# Fitting a nanobody to a MarR family regulator

A tryptophan stands out from one strand of the target, a bacterial DNA-binding transcriptional regulator of the MarR family. It shares the binding site with a helix bearing two phenylalanines and a loop rich in arginine.

Target sequence: MTGSDAYEAAGGLDRVIHEPARLLLTTALHSVDGSDFVFLQNLSGLTKGNLSSHLAKLEQAGYIAVTKTGAGRRARTWVELTGTGRAAVTEHWKHLDRLRALADVPHESADRSGTGP

Starting nanobody: EVQLVESGGGLVQAGGSLRLSCAASGFTISEYNSYWYRQAPGKQRVVVASIATSGRTIYSNSVKGRFTISRDNAKNTVYLQMNSLKPEDTAVYYCARGDEGMDDDDLHWGQGTQVTVSS

Structure prediction before any mutation:
């Protein structure tokens, strides 16, 4: 990997996704058809308001769909990645993988016994 | 009065299976989202599976493919089928009912049932 490739990868990071909470949320949603608020809150450890704010930002970007499931007063919020969102998460991880490749270049004294790789 | 009573816990060898039951009274189980949580010693209680009123299911990554949540509306009961059990599955398992709220503080909890998986 050249320095030019690393620069392009860094410049391609999605700023909506590249926030600690939103990266966790979008990555978790990528592995499933959808989730609900209870699961996402338990996974993220965020307060109710903070989780709602992050989901709103993802929805505003077009990356998730938020729908109600069930009927009447017992409806629950369902959250899933959109087709656009799934593509954006996949592309974001491609950029992160390029940056990780640069970070994995061995340090000159990097044969670290006991903690590996 | 809303009550959830878990049963079916016990001691099992790694690789084995258990089926947990959650009998509900005071409400109709199919009108609410139902959840299974577990709490390992010294750890926080975490959700492992849910079944929505629609029948949609969600699993944590740690149990996906090994655990199955289901509901029997005639018996007013939620089940957790646990296959390919591992020592790290050792925990107290809790059944919970979701209300209109959107966080853990609004759940109604059962008493819990102990699952111990020996290596």
């Amino acid at each position: 990997m050249t320095g030019s490739d690393a620069y392009e990868a860094a410049g391609g990071l999605d700023r909506v996704i590249h926030e600690p909470a939103r990266l966790l949320l979008t990555t978790a949603l990528h592995s499933v058809d959808g989730s609900d608020f209870v699961f996402l809150q338990n996974l993220s450890g965020l307060t109710k308001g903070n989780l709602s704010s992050h989901l709103a930002k993802l929805e505003q970007a077009g990356y998730i769909a938020v729908t109600k499931t069930g009927a009447g007063r017992r409806a629950r919020t369902w959250v899933e990645l959109t087709g656009t969102g799934r593509a954006a998460v996949t592309e974001h991880w491609k950029h992160l993988d390029r940056l990780r490749a640069l970070a994995d270049v061995p340090h000159e004294s990097a044969d670290r016994s006991g903690t590996g790789p | 009065e809303v009550q959830l009573v878990e049963s079916g816990g016990g001691l099992v060898q790694a690789g084995g299976s258990l089926r947990l039951s959650c009998a509900a009274s005071g409400f109709t189980i199919s009108e609410y989202n139902s959840y299974w949580y577990r709490q390992a010693p010294g750890k926080q209680r975490v959700v492992v599976a849910s079944i929505a009123t629609s029948g949609r299911t969600i699993y944590s990554n740690s149990v996906k493919g090994r655990f199955t949540i289901s509901r029997d509306n005639a018996k007013n009961t939620v089940y957790l089928q646990m296959n390919s059990l591992k020592p790290e599955d050792t925990a107290v398992y809790y059944c919970a009912r979701g209300d209109e709220g959107m966080d853990d503080d609004d759940l109604h909890w059962g008493q819990g049932t102990q699952v111990t998986v020996s290596s």

Every structure and outcome here is computed, not measured, and comes from comparing predicted interfaces. Each variant is ranked against the parent, the best design so far. Residues are numbered sequentially along each chain, not by an antibody scheme, and belong to the nanobody unless marked as the target's.

## The CDR loops at the target's strands

Problem: Asp99 in CDR3 only grazes target Arg76. Is the aspartate 99 to arginine variant predicted to bind worse than the parent?

Solution: Yes, it is worse, and no reliable pose emerges. Repulsion between the arginines may contribute.

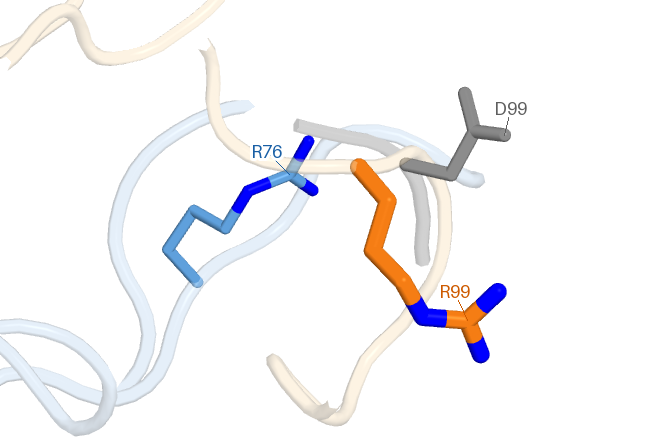
Aspartate 99 to arginine near target Arg76, with the old side chain gray, the new one orange and the target's residues blue. The close-ups each come from a single predicted structure, whose polar contacts are dashed; a bond that most other predictions lack is treated as absent in the text.

Problem: Ile58 in CDR2 rests against target Ser35, Asp36, Phe39 and Trp78. What verdict would you give isoleucine 58 to phenylalanine?

Solution: Unfavourable; predicted binding goes down and the pose becomes uncertain. The ring is probably too bulky for this niche.

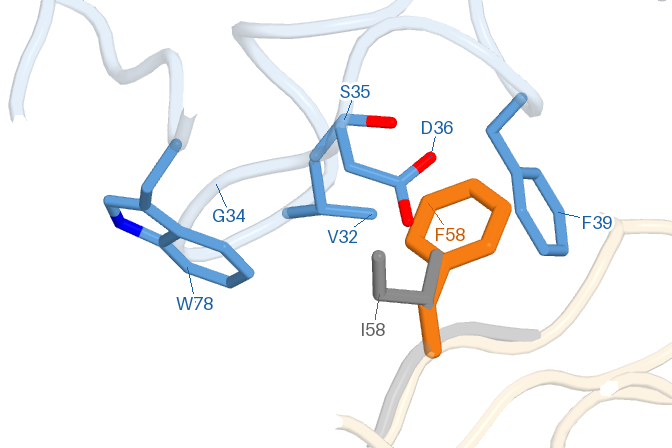
Isoleucine 58 to phenylalanine, laid onto the parent's pose, with target Asp36, Phe39 and Trp78.

Problem: Gly101 in CDR3 brushes target Arg76. Would the nanobody bind better or worse after mutating glycine 101 to aspartate?

Solution: Neither; predicted binding is similar, so the parent stays. The aspartate finds no lasting partner.

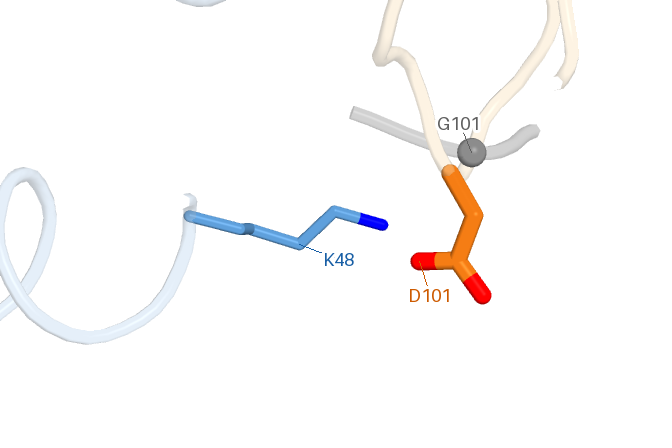
Glycine 101 to aspartate, with target Lys48.

Problem: Tyr32 in CDR1 leans on target Arg74, and Asp99 grazes target Arg76. Is tyrosine 32 to phenylalanine with aspartate 99 to lysine worse than the parent?

Solution: Yes, it is predicted to be worse, with no dependable pose. A positive charge at 99 is again suspect, though the lost hydroxyl could also matter.

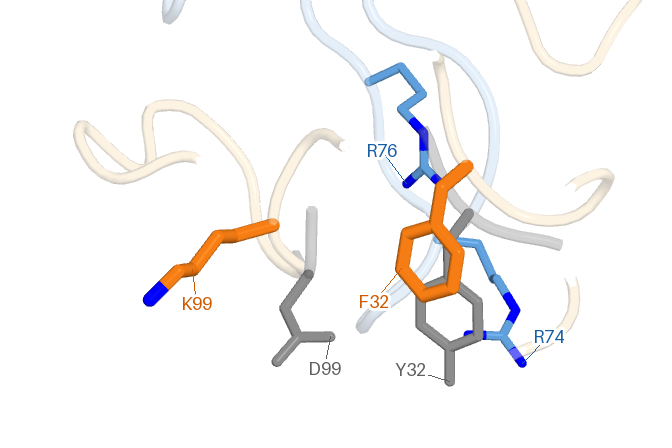
Tyrosine 32 to phenylalanine and aspartate 99 to lysine, with target Arg74 and Arg76.

Problem: Tyr32 meets target Arg74, while Arg56 in CDR2 lies against target Trp78. How would you judge tyrosine 32 to histidine with arginine 56 to histidine?

Solution: Unfavourable; modelled binding falls. The nanobody cannot be placed with confidence, so contacts offer no explanation.

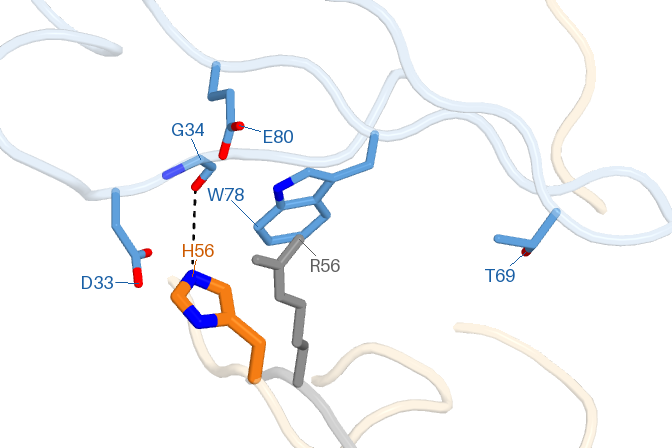
Arginine 56 to histidine, with target Trp78 and Glu80.

## CDR3 and the arginine-rich loop

Problem: Asp99 grazes target Arg76, and Met102 sits against target Phe37. Would binding be better or worse after aspartate 99 to proline with methionine 102 to glutamate?

Solution: Better, by prediction, and this becomes the parent. Pro99 contacts target Val38. Glu102 forms a salt bridge with target Lys68 and backbone hydrogen bonds with target Lys48 and Ala75, while Glu100 pairs with target Arg74. Proline may steady the loop as the acids meet a basic surface, but neither mutation is tested alone.

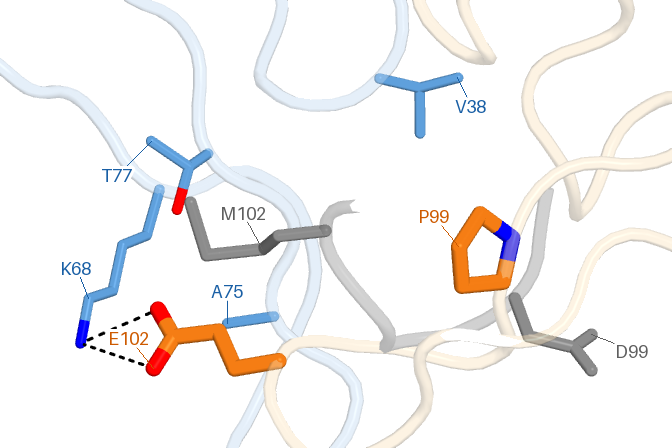
Aspartate 99 to proline and methionine 102 to glutamate, with the old binder laid onto the new pose beside target Val38, Lys68 and Ala75.

Problem: Asn33 in CDR1 now hydrogen-bonds to target Asp36, and Gly101 skims target Arg73 through Arg76. Is asparagine 33 to isoleucine with glycine 101 to isoleucine worse than the parent?

Solution: Yes, computed binding is weaker. Ile33 touches target Asp36 and Arg76, and Ile101 target Arg73, but Glu102 loses its bonds to target Lys68 and Ala75. Greasy contacts seem a poor trade for polar ones here.

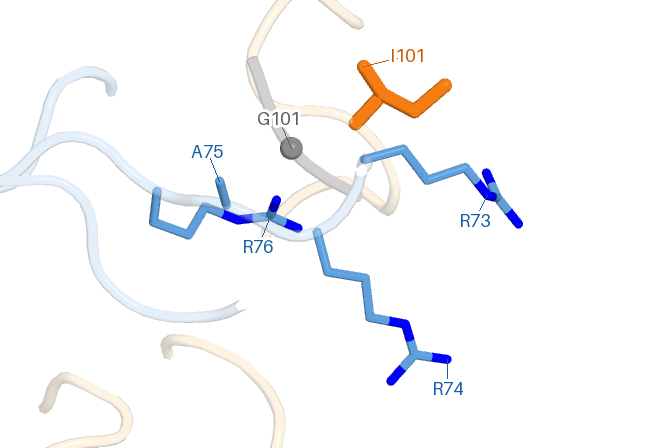
Glycine 101 to isoleucine, with target Arg73 through Arg76.

Problem: Glu100 bonds with target Arg74 and Arg76, and Glu102 with target Lys48, Lys68 and Ala75. What is your verdict on glutamate 100 to aspartate with glutamate 102 to aspartate?

Solution: Favourable; predicted binding goes up, and both are carried forward. Asp100 lies against target Arg74 and forms a salt bridge with target Arg76. Asp102 nestles among target Phe37, Arg76 and Thr77, hydrogen-bonding to the threonine's side chain and backbone. Shorter acids may let the loop fit more snugly.

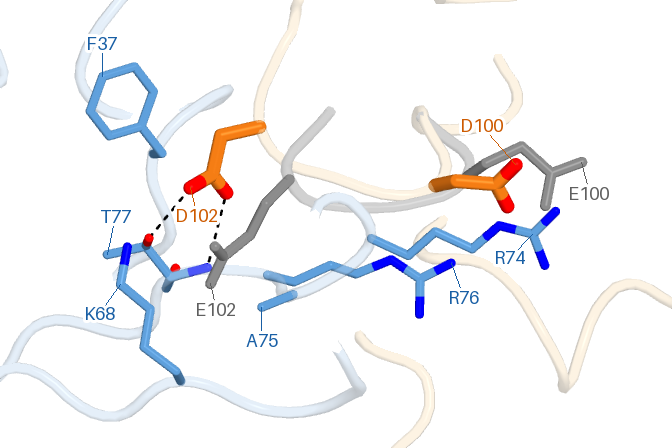
Glutamates 100 and 102 to aspartate, with the old binder laid onto the new pose beside target Phe37, Arg74, Arg76 and Thr77.

Problem: Glu31 in CDR1 has a backbone hydrogen bond with target Arg76; Arg56 touches target Trp78 and pairs with target Glu80. Would glutamate 31 to tryptophan with arginine 56 to alanine help or hurt?

Solution: It hurts predicted binding. Trp31 keeps the backbone bond and Ala56 still reaches the target's tryptophan, but the salt bridges from Arg56 and Asp100 vanish, plausibly explaining the drop.

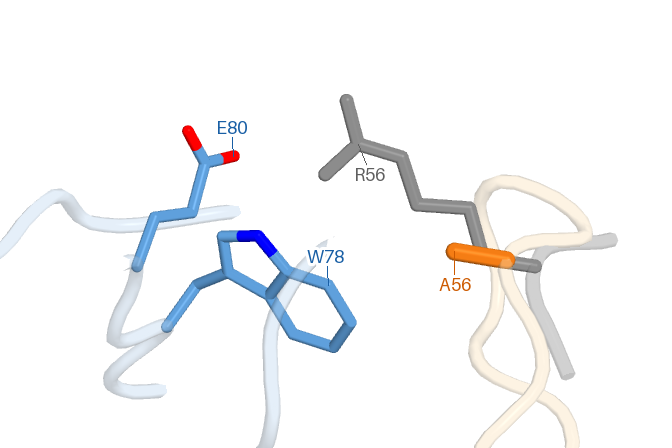
Arginine 56 to alanine, with target Trp78 and Glu80.

Problem: Asp102 contacts target Phe37, Arg76 and Thr77. Is the aspartate 102 to glutamate variant worse than the parent?

Solution: Yes, it is predicted to be far worse. Glu102 only brushes target Arg73, and Asp100 loses its salt bridge. Glutamate served in an earlier parent, so its extra length seems costly in this particular setting.

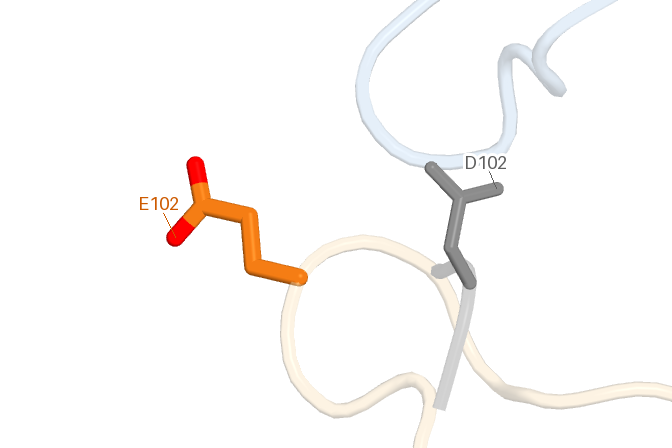
Aspartate 102 to glutamate, with the old binder laid onto the new pose.

## CDR2 around target Asp36 and Trp78

Problem: Ala52 in CDR2 has no persistent contact with the target. Would binding be better or worse after alanine 52 to glutamine?

Solution: Better, as modelled, and Gln52 joins the parent. It hydrogen-bonds to target Asp36 and rests against target Trp78, apparently filling a gap with a neutral hydrogen-bond donor.

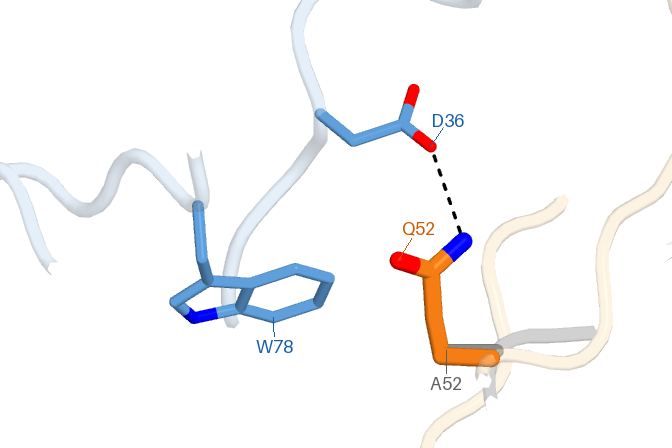
Alanine 52 to glutamine, with target Asp36 and Trp78.

Problem: Ser50 in CDR2 touches target Phe39, and Gln52 spans target Asp36 and Trp78. Is serine 50 to aspartate with glutamine 52 to tyrosine worse than the parent?

Solution: Yes, predicted binding is far worse. Tyr52 still hydrogen-bonds to target Asp36, but Asp50 brings a like charge close to that acid, and Ile58 loses target Asp36 and Trp78. Repulsion and crowding may both contribute.

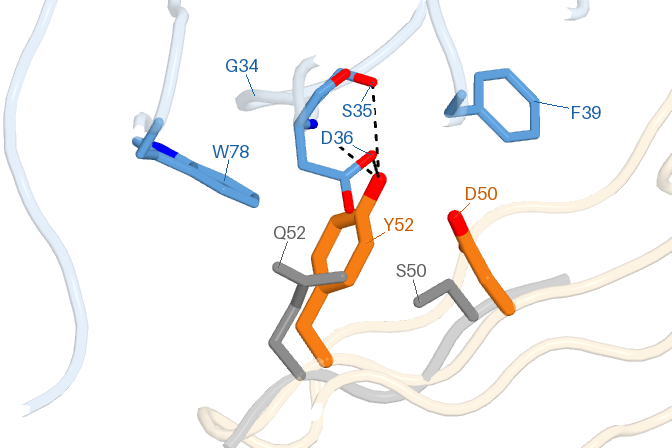
Serine 50 to aspartate and glutamine 52 to tyrosine, with target Asp36, Phe39 and Trp78.

Problem: Arg56 lies against target Trp78. What verdict would you give arginine 56 to isoleucine?

Solution: Unfavourable; expected binding goes down. Ile56 keeps that contact, yet Asp100 loses its hold on target Arg74 and Arg76. Arginine may help set the overall pose, though local contacts do not show how.

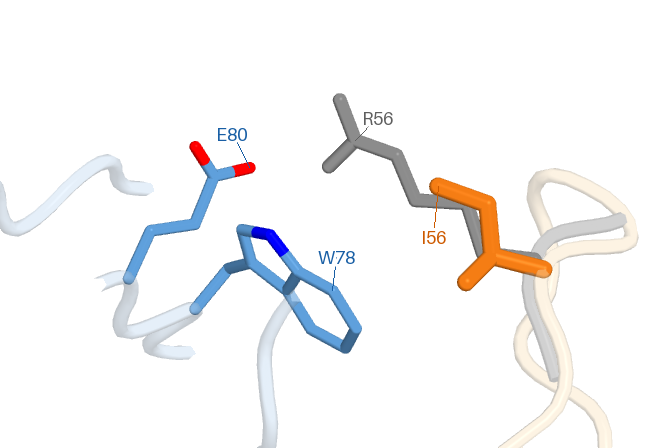
Arginine 56 to isoleucine, with target Trp78 and Glu80.

Problem: Arg56 touches target Trp78, and Asp102 bonds to target Thr77. Would binding be better or worse after arginine 56 to isoleucine with aspartate 102 to glutamate?

Solution: Worse, according to the prediction. Here Glu102 does reach target Lys48, Lys68 and Ala75, but this seemingly cannot offset the lost threonine bonds and Asp100 salt bridge.

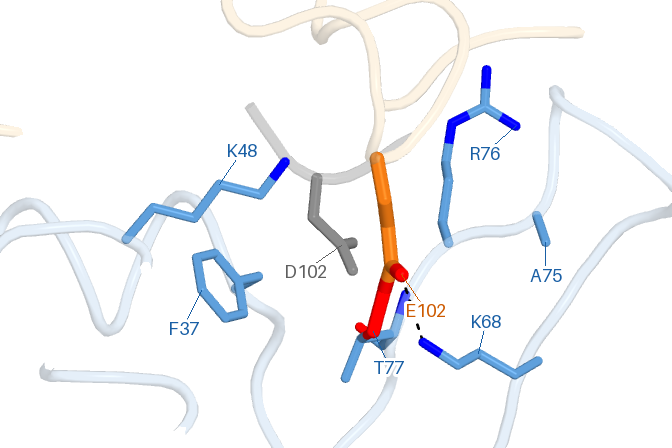
Aspartate 102 to glutamate, with target Lys48, Lys68, Ala75 and Thr77.

Problem: In CDR2, Thr53 skims target Arg76, and Tyr59 target Val32 and Phe39. Is threonine 53 to glutamine with tyrosine 59 to isoleucine worse than the parent?

Solution: No, it is predicted to be equivalent, and the parent stays. Ile59 remains peripheral. Gln53 hydrogen-bonds to target Arg76 while Asp100 loses its salt bridge there, perhaps an even trade.

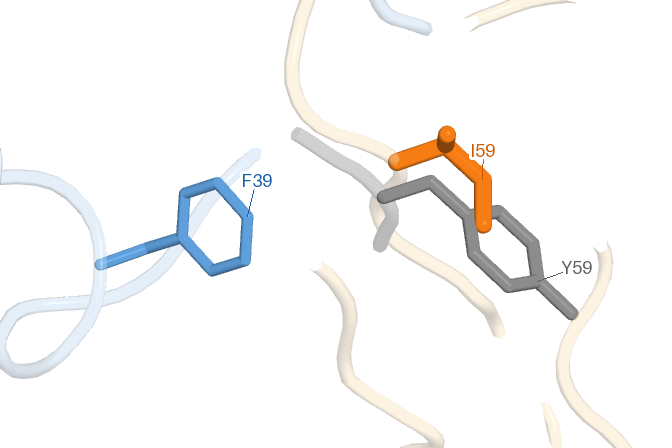
Tyrosine 59 to isoleucine, with target Phe39.

Problem: Glu31 now only grazes target Arg76, while Gln52 engages target Asp36 and Trp78. How would you judge glutamate 31 to aspartate with glutamine 52 to tyrosine?

Solution: Unfavourable; computed binding declines. Asp31 has no stable partner. Tyr52 keeps glutamine's contacts, but Ile58 again loses target Asp36, suggesting that the ring crowds its neighbour.

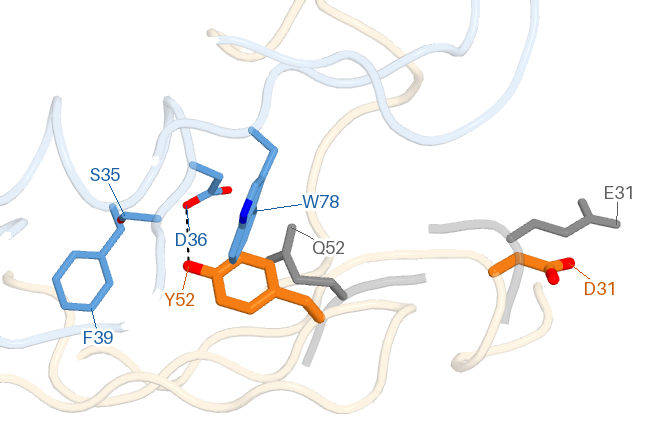
Glutamate 31 to aspartate and glutamine 52 to tyrosine, with target Asp36 and Trp78.

## The whole interface

The best design in the series carries Gln52, Pro99, Asp100 and Asp102. It is predicted to bind far better than the start, with a confidently modelled interface.

Final nanobody: EVQLVESGGGLVQAGGSLRLSCAASGFTISEYNSYWYRQAPGKQRVVVASIQTSGRTIYSNSVKGRFTISRDNAKNTVYLQMNSLKPEDTAVYYCARGPDGDDDDDLHWGQGTQVTVSS

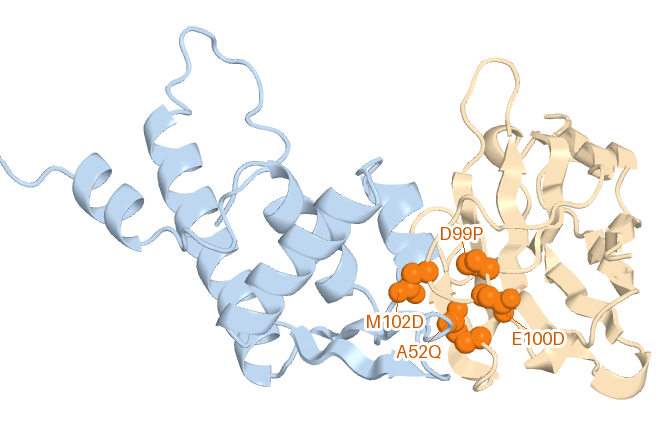
The final complex, with the target pale blue, the nanobody pale orange and side chains that differ from the start as orange spheres.

In CDR3, the predictions favor proline at 99 against target Val38, together with short acids at 100 and 102 for target Arg74, Arg76 and Thr77. In CDR2, they favor glutamine at 52 for target Asp36, arginine at 56 on target Trp78, and a compact isoleucine at 58 beside target Phe39. Tyr35 and framework residues Arg45, Val47, Asn61 and Lys64 also contact the target, though no variant tests them.

The predictions argue against positive charge at 99, an aromatic ring at 58, and glutamate at 102 alongside Asp100. Paired mutations also cast doubt on tyrosine at 52 and on an acid at 50, next to target Asp36.